Biochemist: The starting design is a helical 80-residue minibinder against the tRNA-binding domain of the phenylalanine–tRNA ligase beta subunit from Prochlorococcus marinus.

Target: SEQAKNVVIGFVEEITPHPNAEKLKVCSVDVGLPKKLSIVCGAPNVKAGFHVLVAKVGAYLSSKSLKIKLSNLRGVESEGMICSLEELGIESSNEGIEILEENEANIPPIGSNAV

Binder: NEITEEDLEKALEVFELIKEAMENGDDEKYEKMSKAVKKGIKEMGKSHFENAVIKAGKKYYGIEDDDDVQLLLTILRTVQ

This is the structural model for those sequences.
């Protein structure tokens, strides 16, 4: 499905403050492509050096009836969305984004399908 | 779980606070929004509450652009 195809394992390489929104971060995320994705994230638990679940442009999040597009979030482009398990329809509730090192014994390769 | 009219009324109030906080940037308005979001999550559960807020925005403010929904979810995550 579109969700399964465009949701992948990513690695957060760098986080910088969002220039226009104190609570947002701009994340440089390696998804297995030559170019890192720039993704705006509001999750309090986002941290550099960790693996996450990334919905790339084109992903469809059925739990939110939301197709992920290249977006402009408070003046900064965002090339995807870093997701929680709830947003991917895997669990009914959890806090913040999924950080794989906290919950997984084995982390799949960067860029592999997450669902 | 279906989103009831009561859910939509509560969610609409929160949606309006989110809009105001985003437009103004005032710490007072952000704190007011944050308290309302936390209360909504406690009463309805996170997933149901977020879906109710999205639905309220679509129904009463005509948000149809996935960019607006993506922004809304991004802002809602700042509150935990």
């Amino acid at each position: 499905s579109e969700q399964a195809k465009n949701v992948v394992i990513g690695f957060v390489e760098e986080i910088t403050p969002h220039p226009n929104a104190e609570k947002l971060k701009v994340c440089s995320v390696d998804v297995g492509l030559p170019k890192k994705l720039s993704i705006v994230c509001g999750a309090p638990n986002v941290k550099a050096g960790f693996h996450v679940l990334v919905a790339k442009v084109g992903a469809y999040l059925s739990s939110k009836s939301l197709k992920i597009k290249l977006s402009n979030l408070r003046g900064v482009e965002s090339e995807g969305m870093i997701c929680s398990l709830e947003e991917l329809g895997i669990e009914s509730s959890n806090e913040g984004i999924e950080i794989l090192e906290e919950n997984e014994a084995n982390i799949p390769p960067i860029g592999s399908n997450a669902v | 779980n279906e989103i009831t009219e009561e859910d939509l009324e509560k969610a609409l109030e929160v949606f309006e606070l989110i809009k105001e906080a985003m437009e103004n940037g005032d710490d007072e308005k952000y704190e007011k929004m944050s308290k309302a979001v936390k209360k909504g999550i406690k009463e309805m559960g996170k997933s149901h509450f977020e879906n109710a807020v999205i639905k309220a925005g679509k129904k009463y403010y005509g948000i149809e652009d996935d960019d607006d929904v993506q922004l809304l979810l991004t802002i809602l995550r700042t509150v935990q």

How does it sit?

Structural biologist: Every structure and binding outcome here is computed, with nothing measured. The binder's fourth helix lies along target Leu66, Leu24 and Gly42. Its third helix meets target Lys64 and Glu86, and its second approaches target Glu22 and Lys23.

Biochemist: That's our parent sequence, then. The binder's terminal Gln80 rests on target Pro44. Is Gln80→Leu bad news?

Structural biologist: No, the prediction is neutral. Leucine only grazes the proline, suggesting this contact matters little. Glutamine stays.

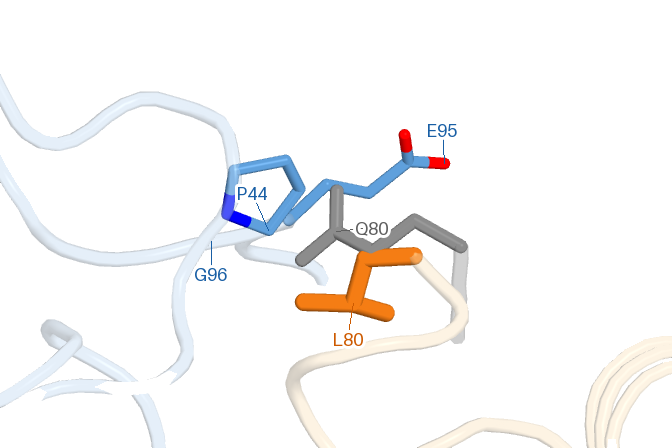
Gln80→Leu near target Pro44, Glu95 and Gly96, with the old side chain gray, the new one orange and target residues blue. Dashes in these pictures mark polar contacts in a single prediction; a bond that most other predictions lack is treated as absent in the text.

Biochemist: Binder Leu73, in the fourth helix, touches target Lys64 and Met81. What consequence does Leu73→Phe have?

Structural biologist: Essentially none for predicted binding, so leucine stays. The design's placement is uncertain, leaving the ring's contacts unknown.

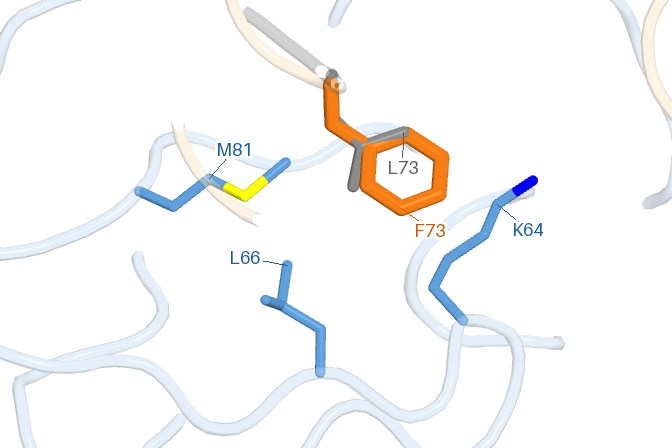
Leu73→Phe beside target Lys64, Leu66 and Met81.

Biochemist: In the binder's first helix, Met22 hydrogen-bonds through its backbone to target Arg74. Rate Met22→Gln as positive, negative or null.

Structural biologist: Most likely null for predicted affinity. Glutamine lies against that arginine without the hydrogen bond, apparently an even trade, and isn't kept.

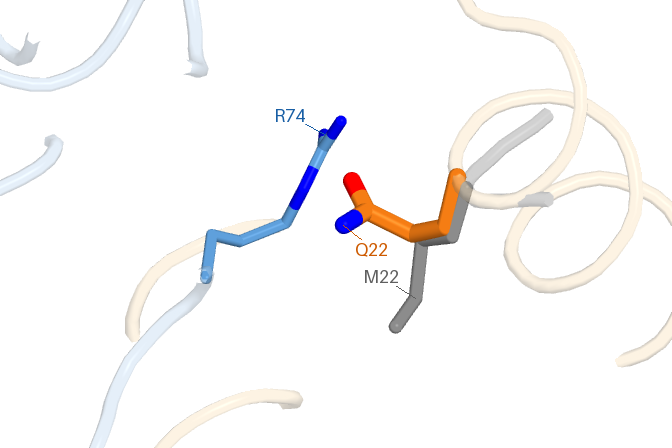
Met22→Gln beside target Arg74.

Biochemist: Binder Asp66, in the fourth helix, contacts target Leu66, Lys67 and Lys69. Tell me if Asp66→Trp compromises binding.

Structural biologist: No, modelled binding is about the same. Tryptophan still touches target Leu66 and Lys69, but its large ring seems to add nothing useful.

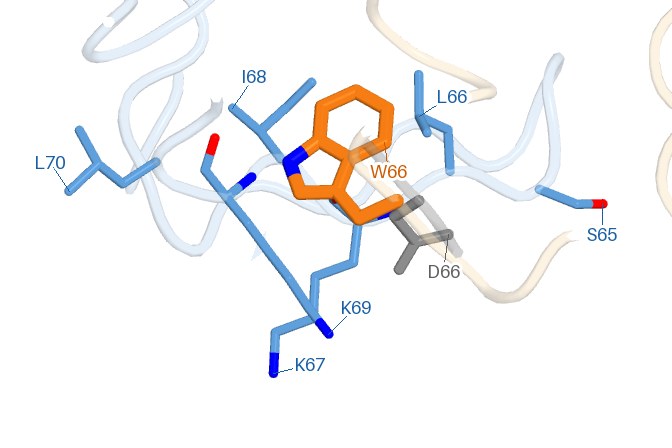
Asp66→Trp along the target stretch from Ser65 to Leu70.

Biochemist: Suppose I order Asp66→Glu instead, keeping the charge beside those same residues. Better or worse?

Structural biologist: Neither, by prediction. Like tryptophan, glutamate retains target Leu66 and Lys69 and loses Lys67. The position looks tolerant, and the parent sequence stands.

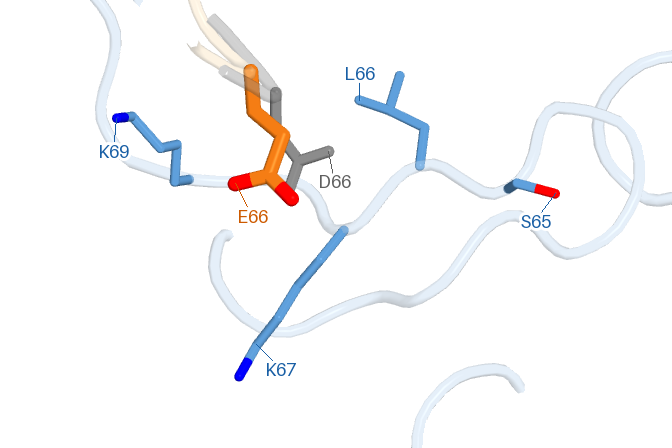
Asp66→Glu near target Ser65, Leu66, Lys67 and Lys69.

Biochemist: Binder Lys58, in the third helix, brushes target Ser65, while binder Leu73 meets target Lys64 and Met81. Which way would Lys58→Glu with Leu73→Asp move binding?

Structural biologist: Downward in the prediction, with no reliable placement. A carboxylate against methionine could be costly, but I can't separate the two substitutions.

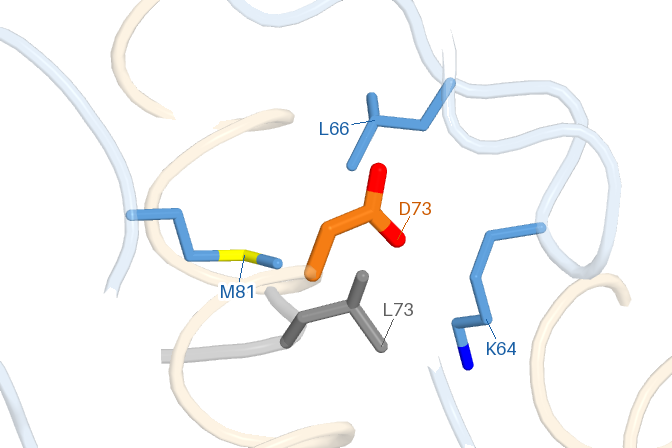
Leu73→Asp beside target Lys64, Leu66 and Met81.

Biochemist: Binder Gly25, in a loop, has no steady contact. Glu50, in its third helix, forms a salt bridge with target Lys64 near target Glu86 and Glu87. Is Gly25→Asp with Glu50→Asp bad news?

Structural biologist: No, good news: predicted binding rises sharply, and both enter the parent sequence. Asp50 keeps the bridge and is no longer close to target Glu87, while binder Asn51 gains a hydrogen bond to the backbone of target Ser63. The shorter acid may ease repulsion, although Asp25 adds a like charge near target Glu22. Neither substitution can take sole credit.

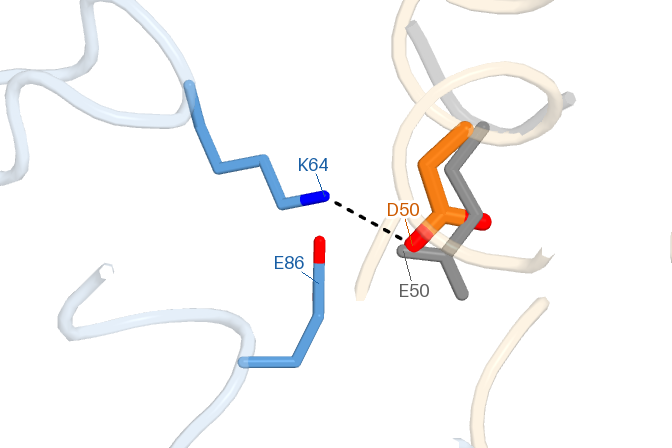
Glu50→Asp with target Lys64 and Glu86.

Biochemist: Binder Thr78, late in the fourth helix, sits against target Lys23 and Gly42. What does Thr78→Trp do?

Structural biologist: Predicted binding becomes much weaker. No dependable arrangement emerges, but an indole probably cannot fit so close to the target's backbone.

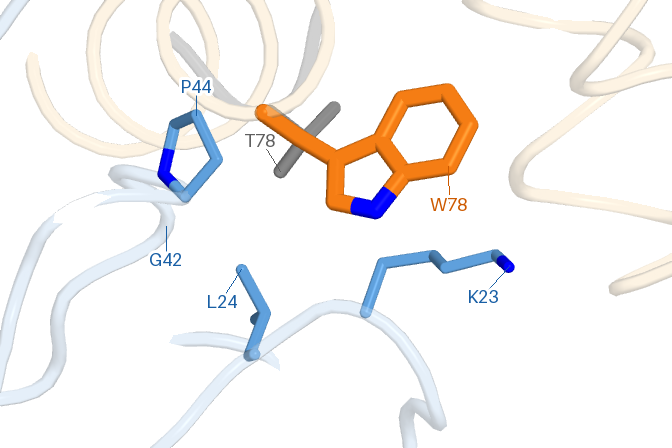
Thr78→Trp among target Lys23, Leu24, Gly42 and Pro44.

Biochemist: Tyr30, in the binder's second helix, leans on target Lys23. How would you rate Tyr30→Glu?

Structural biologist: Strongly negative for computed affinity, and the geometry is uncertain. An acid could pair with lysine, but a ring against the lysine's hydrocarbon stem may be worth more.

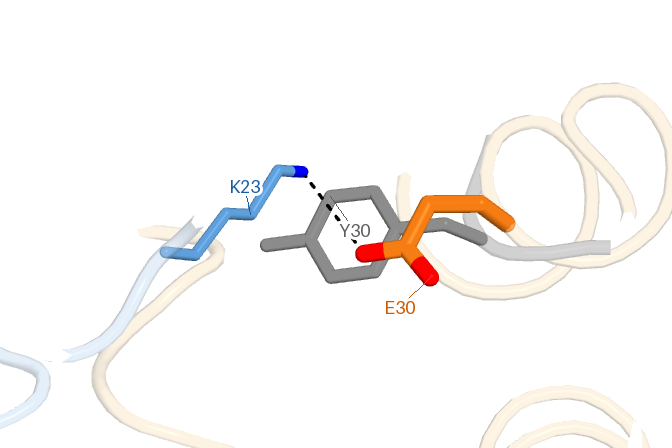
Tyr30→Glu beside target Lys23.

Biochemist: Binder Arg77, in the fourth helix, touches target Gly42, Ala43 and Ile97, hydrogen-bonds to the backbone of target Ile82 and salt-bridges target Glu87. Does Arg77→Trp compromise binding?

Structural biologist: Yes, predicted binding is compromised. Tryptophan reaches target Ser84 and Asn94 through Gly96, and hydrogen-bonds to Glu87. However, the backbone bond and salt bridge disappear, as does binder Asp50's bridge to target Lys64. Broader contact apparently doesn't repay those losses.

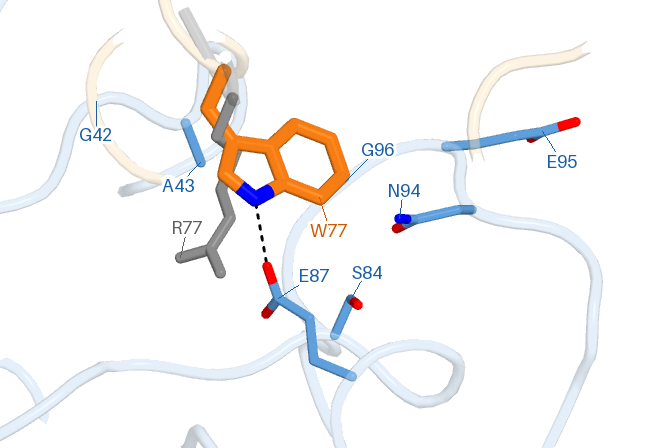
Arg77→Trp among target Gly42, Ala43, Ser84, Glu87 and Asn94.

Biochemist: Back at binder Thr78, against target Lys23 and Gly42, I'm considering ordering Thr78→Tyr. Better or worse than the parent sequence?

Structural biologist: Far worse; expected binding drops steeply. Again there is no trustworthy placement, but two aromatics failing suggests that space is tight.

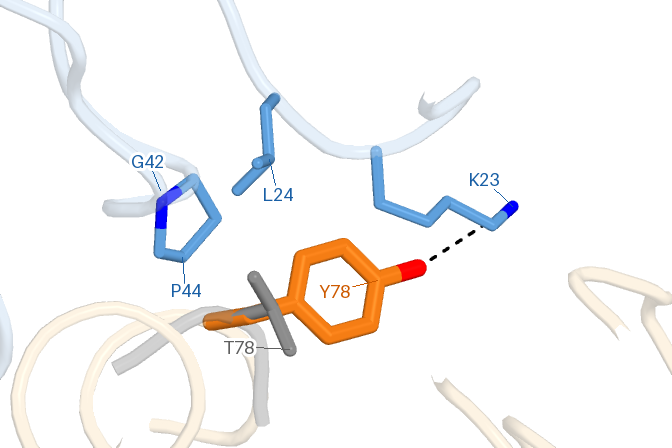
Thr78→Tyr among target Lys23, Leu24, Gly42 and Pro44.

Biochemist: The binder's second-helix Asp27 lies near target Glu22, and its fourth-helix Val69 touches target Leu66. Where would Asp27→Asn with Val69→Asn move binding?

Structural biologist: Downward, as modelled. Each asparagine only skims its neighbor, and binder Ile75 loses target Leu24. Lost hydrophobic contact may outweigh any relief of repulsion, though neither substitution is tested alone.

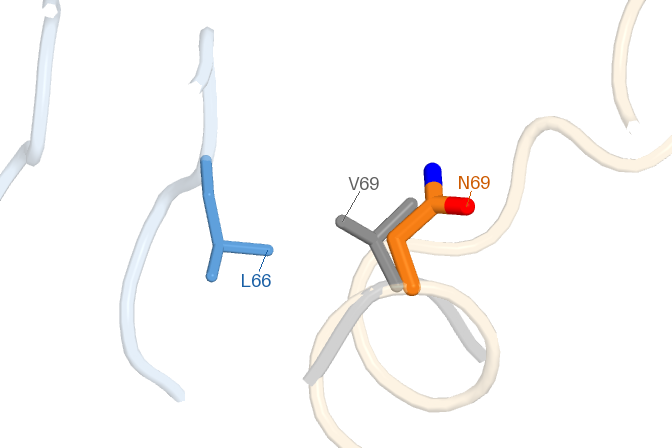
Val69→Asn beside target Leu66.

Biochemist: Binder Ser47, in the third helix, hydrogen-bonds to target Glu86, and binder Asp66 now touches just target Leu66. Is Ser47→Tyr with Asp66→Tyr bad news?

Structural biologist: Yes, predicted binding suffers badly, and the contacts are unresolved. Since binder position 66 tolerates tryptophan in the starting design, I suspect crowding at 47, without proof.

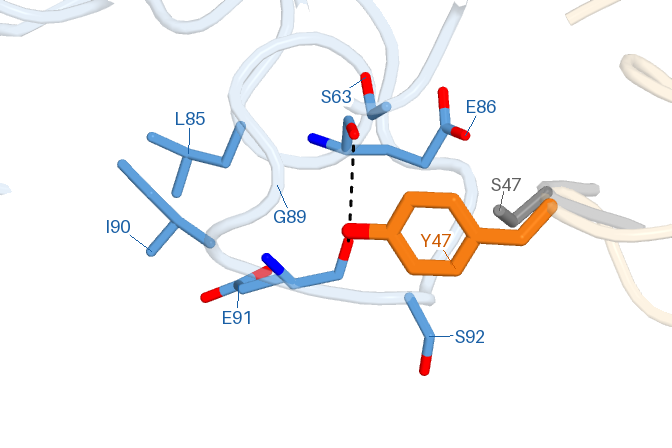
Ser47→Tyr near target Ser63, Leu85, Glu86 and Ser92.

Biochemist: Binder Ile3, in a loop, has no steady partner, while Thr74 in the fourth helix now touches the target's Leu73. What follows from Ile3→Val with Thr74→Ile?

Structural biologist: Computed binding becomes much weaker. Ile74 meets target Met81 instead, binder Met22 loses its bond to target Arg74, and binder Ile75 leaves target Leu24. Extra bulk at 74 may displace the helix, though Val3 could contribute.

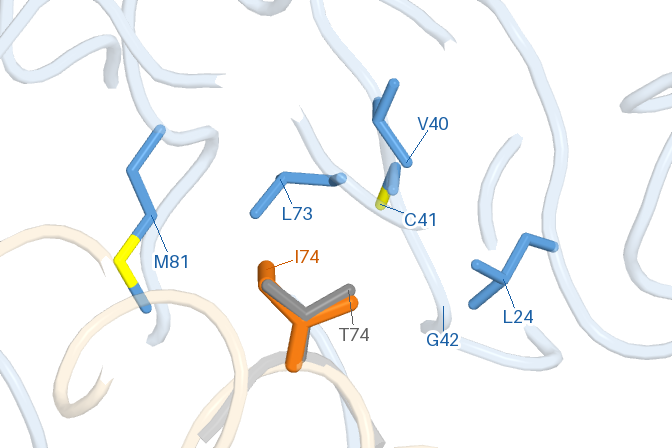
Thr74→Ile among target Leu24, Val40, Cys41, Leu73 and Met81.

Biochemist: Ile54, in the binder's third helix, hardly reaches target Lys64. Is Ile54→Leu positive, negative or null?

Structural biologist: Most likely negative for predicted affinity. Leucine makes fuller contact with that lysine, so the contacts don't explain the decline.

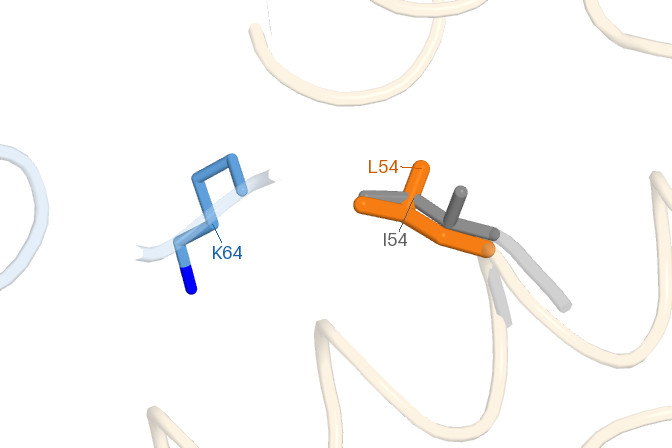
Ile54→Leu beside target Lys64.

Biochemist: Binder Ile75, in the fourth helix, rests against target Leu24. Tell me whether Ile75→Leu compromises binding.

Structural biologist: Yes, it is predicted to. Leucine scarcely reaches that partner, so isoleucine's branching probably fits better.

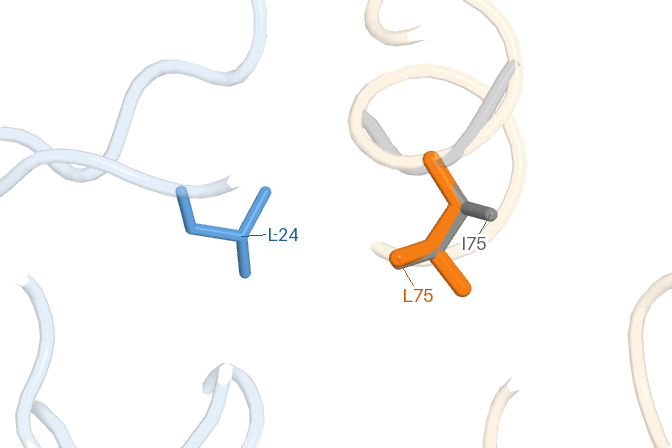
Ile75→Leu beside target Leu24.

Biochemist: Binder Arg77 still engages target Gly42, Ala43, Ile82, Glu87 and Ile97. If I order Arg77→Gln, should I expect better or worse?

Structural biologist: Far better; predicted binding improves greatly, and this becomes the parent sequence. Glutamine hydrogen-bonds to target Glu87 and the backbones of target Gly42 and Ile82. Binder Thr74 gains target Val40 and Cys41, and binder Asp67 salt-bridges target Lys69. An amide both donates and accepts hydrogen bonds, and may let the helix settle closer than arginine or tryptophan does.

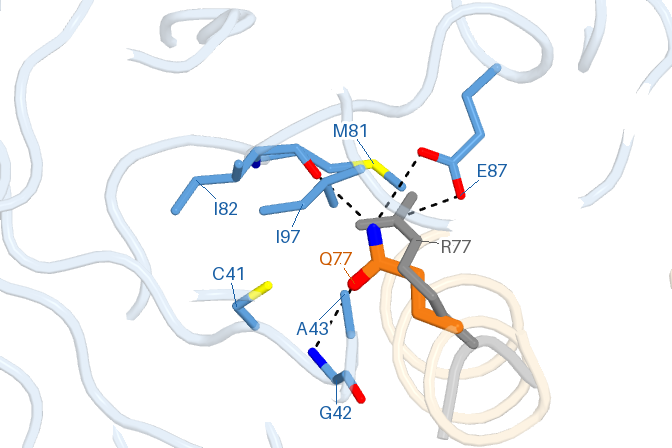
Arg77→Gln among target Gly42, Ala43, Ile82 and Glu87.

Biochemist: Lys29, in the binder's second helix, has no lasting target contact. In what direction, if any, would Lys29→Ser move binding?

Structural biologist: Upward in the prediction, so it joins the parent sequence. Serine has no steady contact either, but binder Asp27 gains a salt bridge to target Lys23 as binder Thr78 leaves that lysine. Binder Asp25 also reaches target Ala21, and binder Thr74 target Leu24. Removing a positive charge may free the nearby aspartates.

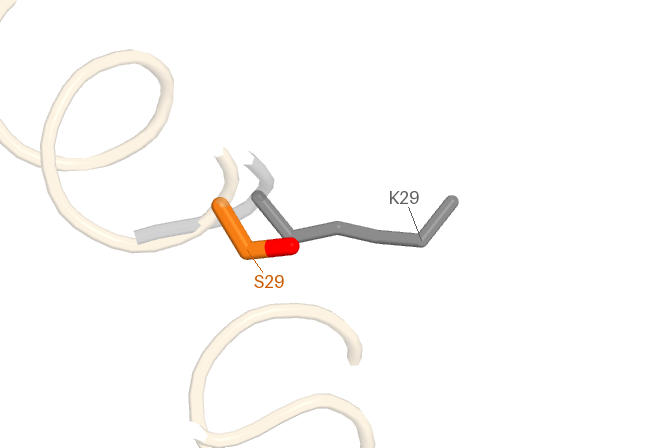
Lys29→Ser, with no target residue close enough to draw.

Biochemist: The binder's third-helix Lys46 touches target Glu86 and Asn94. Its fourth-helix Gln70 contacts target Leu66 and hydrogen-bonds to target Ser71 and the Gly80 backbone. Is Lys46→Asn with Gln70→Asn bad news?

Structural biologist: No, the predicted effect is neutral, and neither is kept. Asn70 gives up those contacts for the target's Leu73, while Asn46 hydrogen-bonds to the backbone of target Asn94. Gains and losses may cancel.

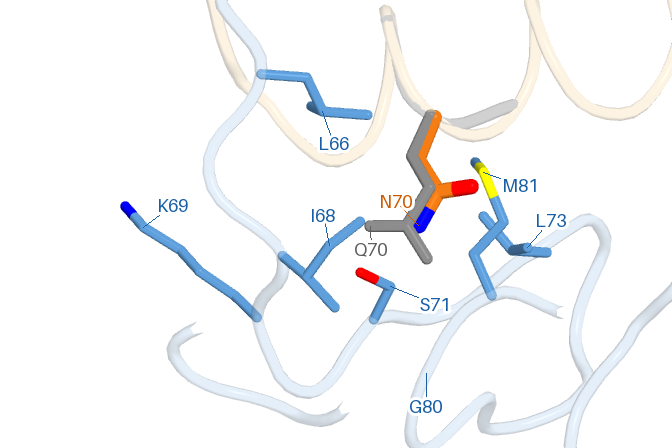
Gln70→Asn near target Leu66, Ser71, Leu73 and Gly80.

Biochemist: Which design is best overall?

Structural biologist: The one carrying Gly25→Asp, Lys29→Ser, Glu50→Asp and Arg77→Gln. Its interface is confidently modelled, and its predicted binding is far better than the starting design's.

Its sequence: NEITEEDLEKALEVFELIKEAMENDDDESYEKMSKAVKKGIKEMGKSHFDNAVIKAGKKYYGIEDDDDVQLLLTILQTVQ

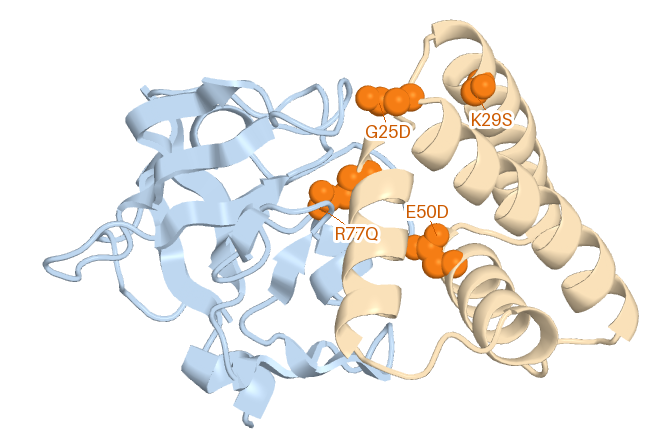
The final complex, with the target pale blue, the binder pale orange and the substituted side chains as orange spheres.

Biochemist: So what does this target want from a binder?

Structural biologist: The predictions favor a closely seated fourth helix. That means glutamine at binder position 77 to hydrogen-bond with the target's backbone, compact threonines at 74 and 78, isoleucine at 75 against target Leu24, and probably hydrophobic residues at 69 and 73. On the flanks, they favor binder Tyr30 against target Lys23, a small hydrogen-bonding residue at 47 facing target Glu86, isoleucine at 54, serine at 29, and aspartates at 25 and 50 taken together, the latter pairing with target Lys64.

Binder positions 22, 66 and 80 look more forgiving. The predictions argue against aromatics at 78, tryptophan at 77 and glutamate at 30. More tentatively, because the evidence comes from paired substitutions, they discourage extra bulk at 47 or 74 and polar replacements at 69 or 73.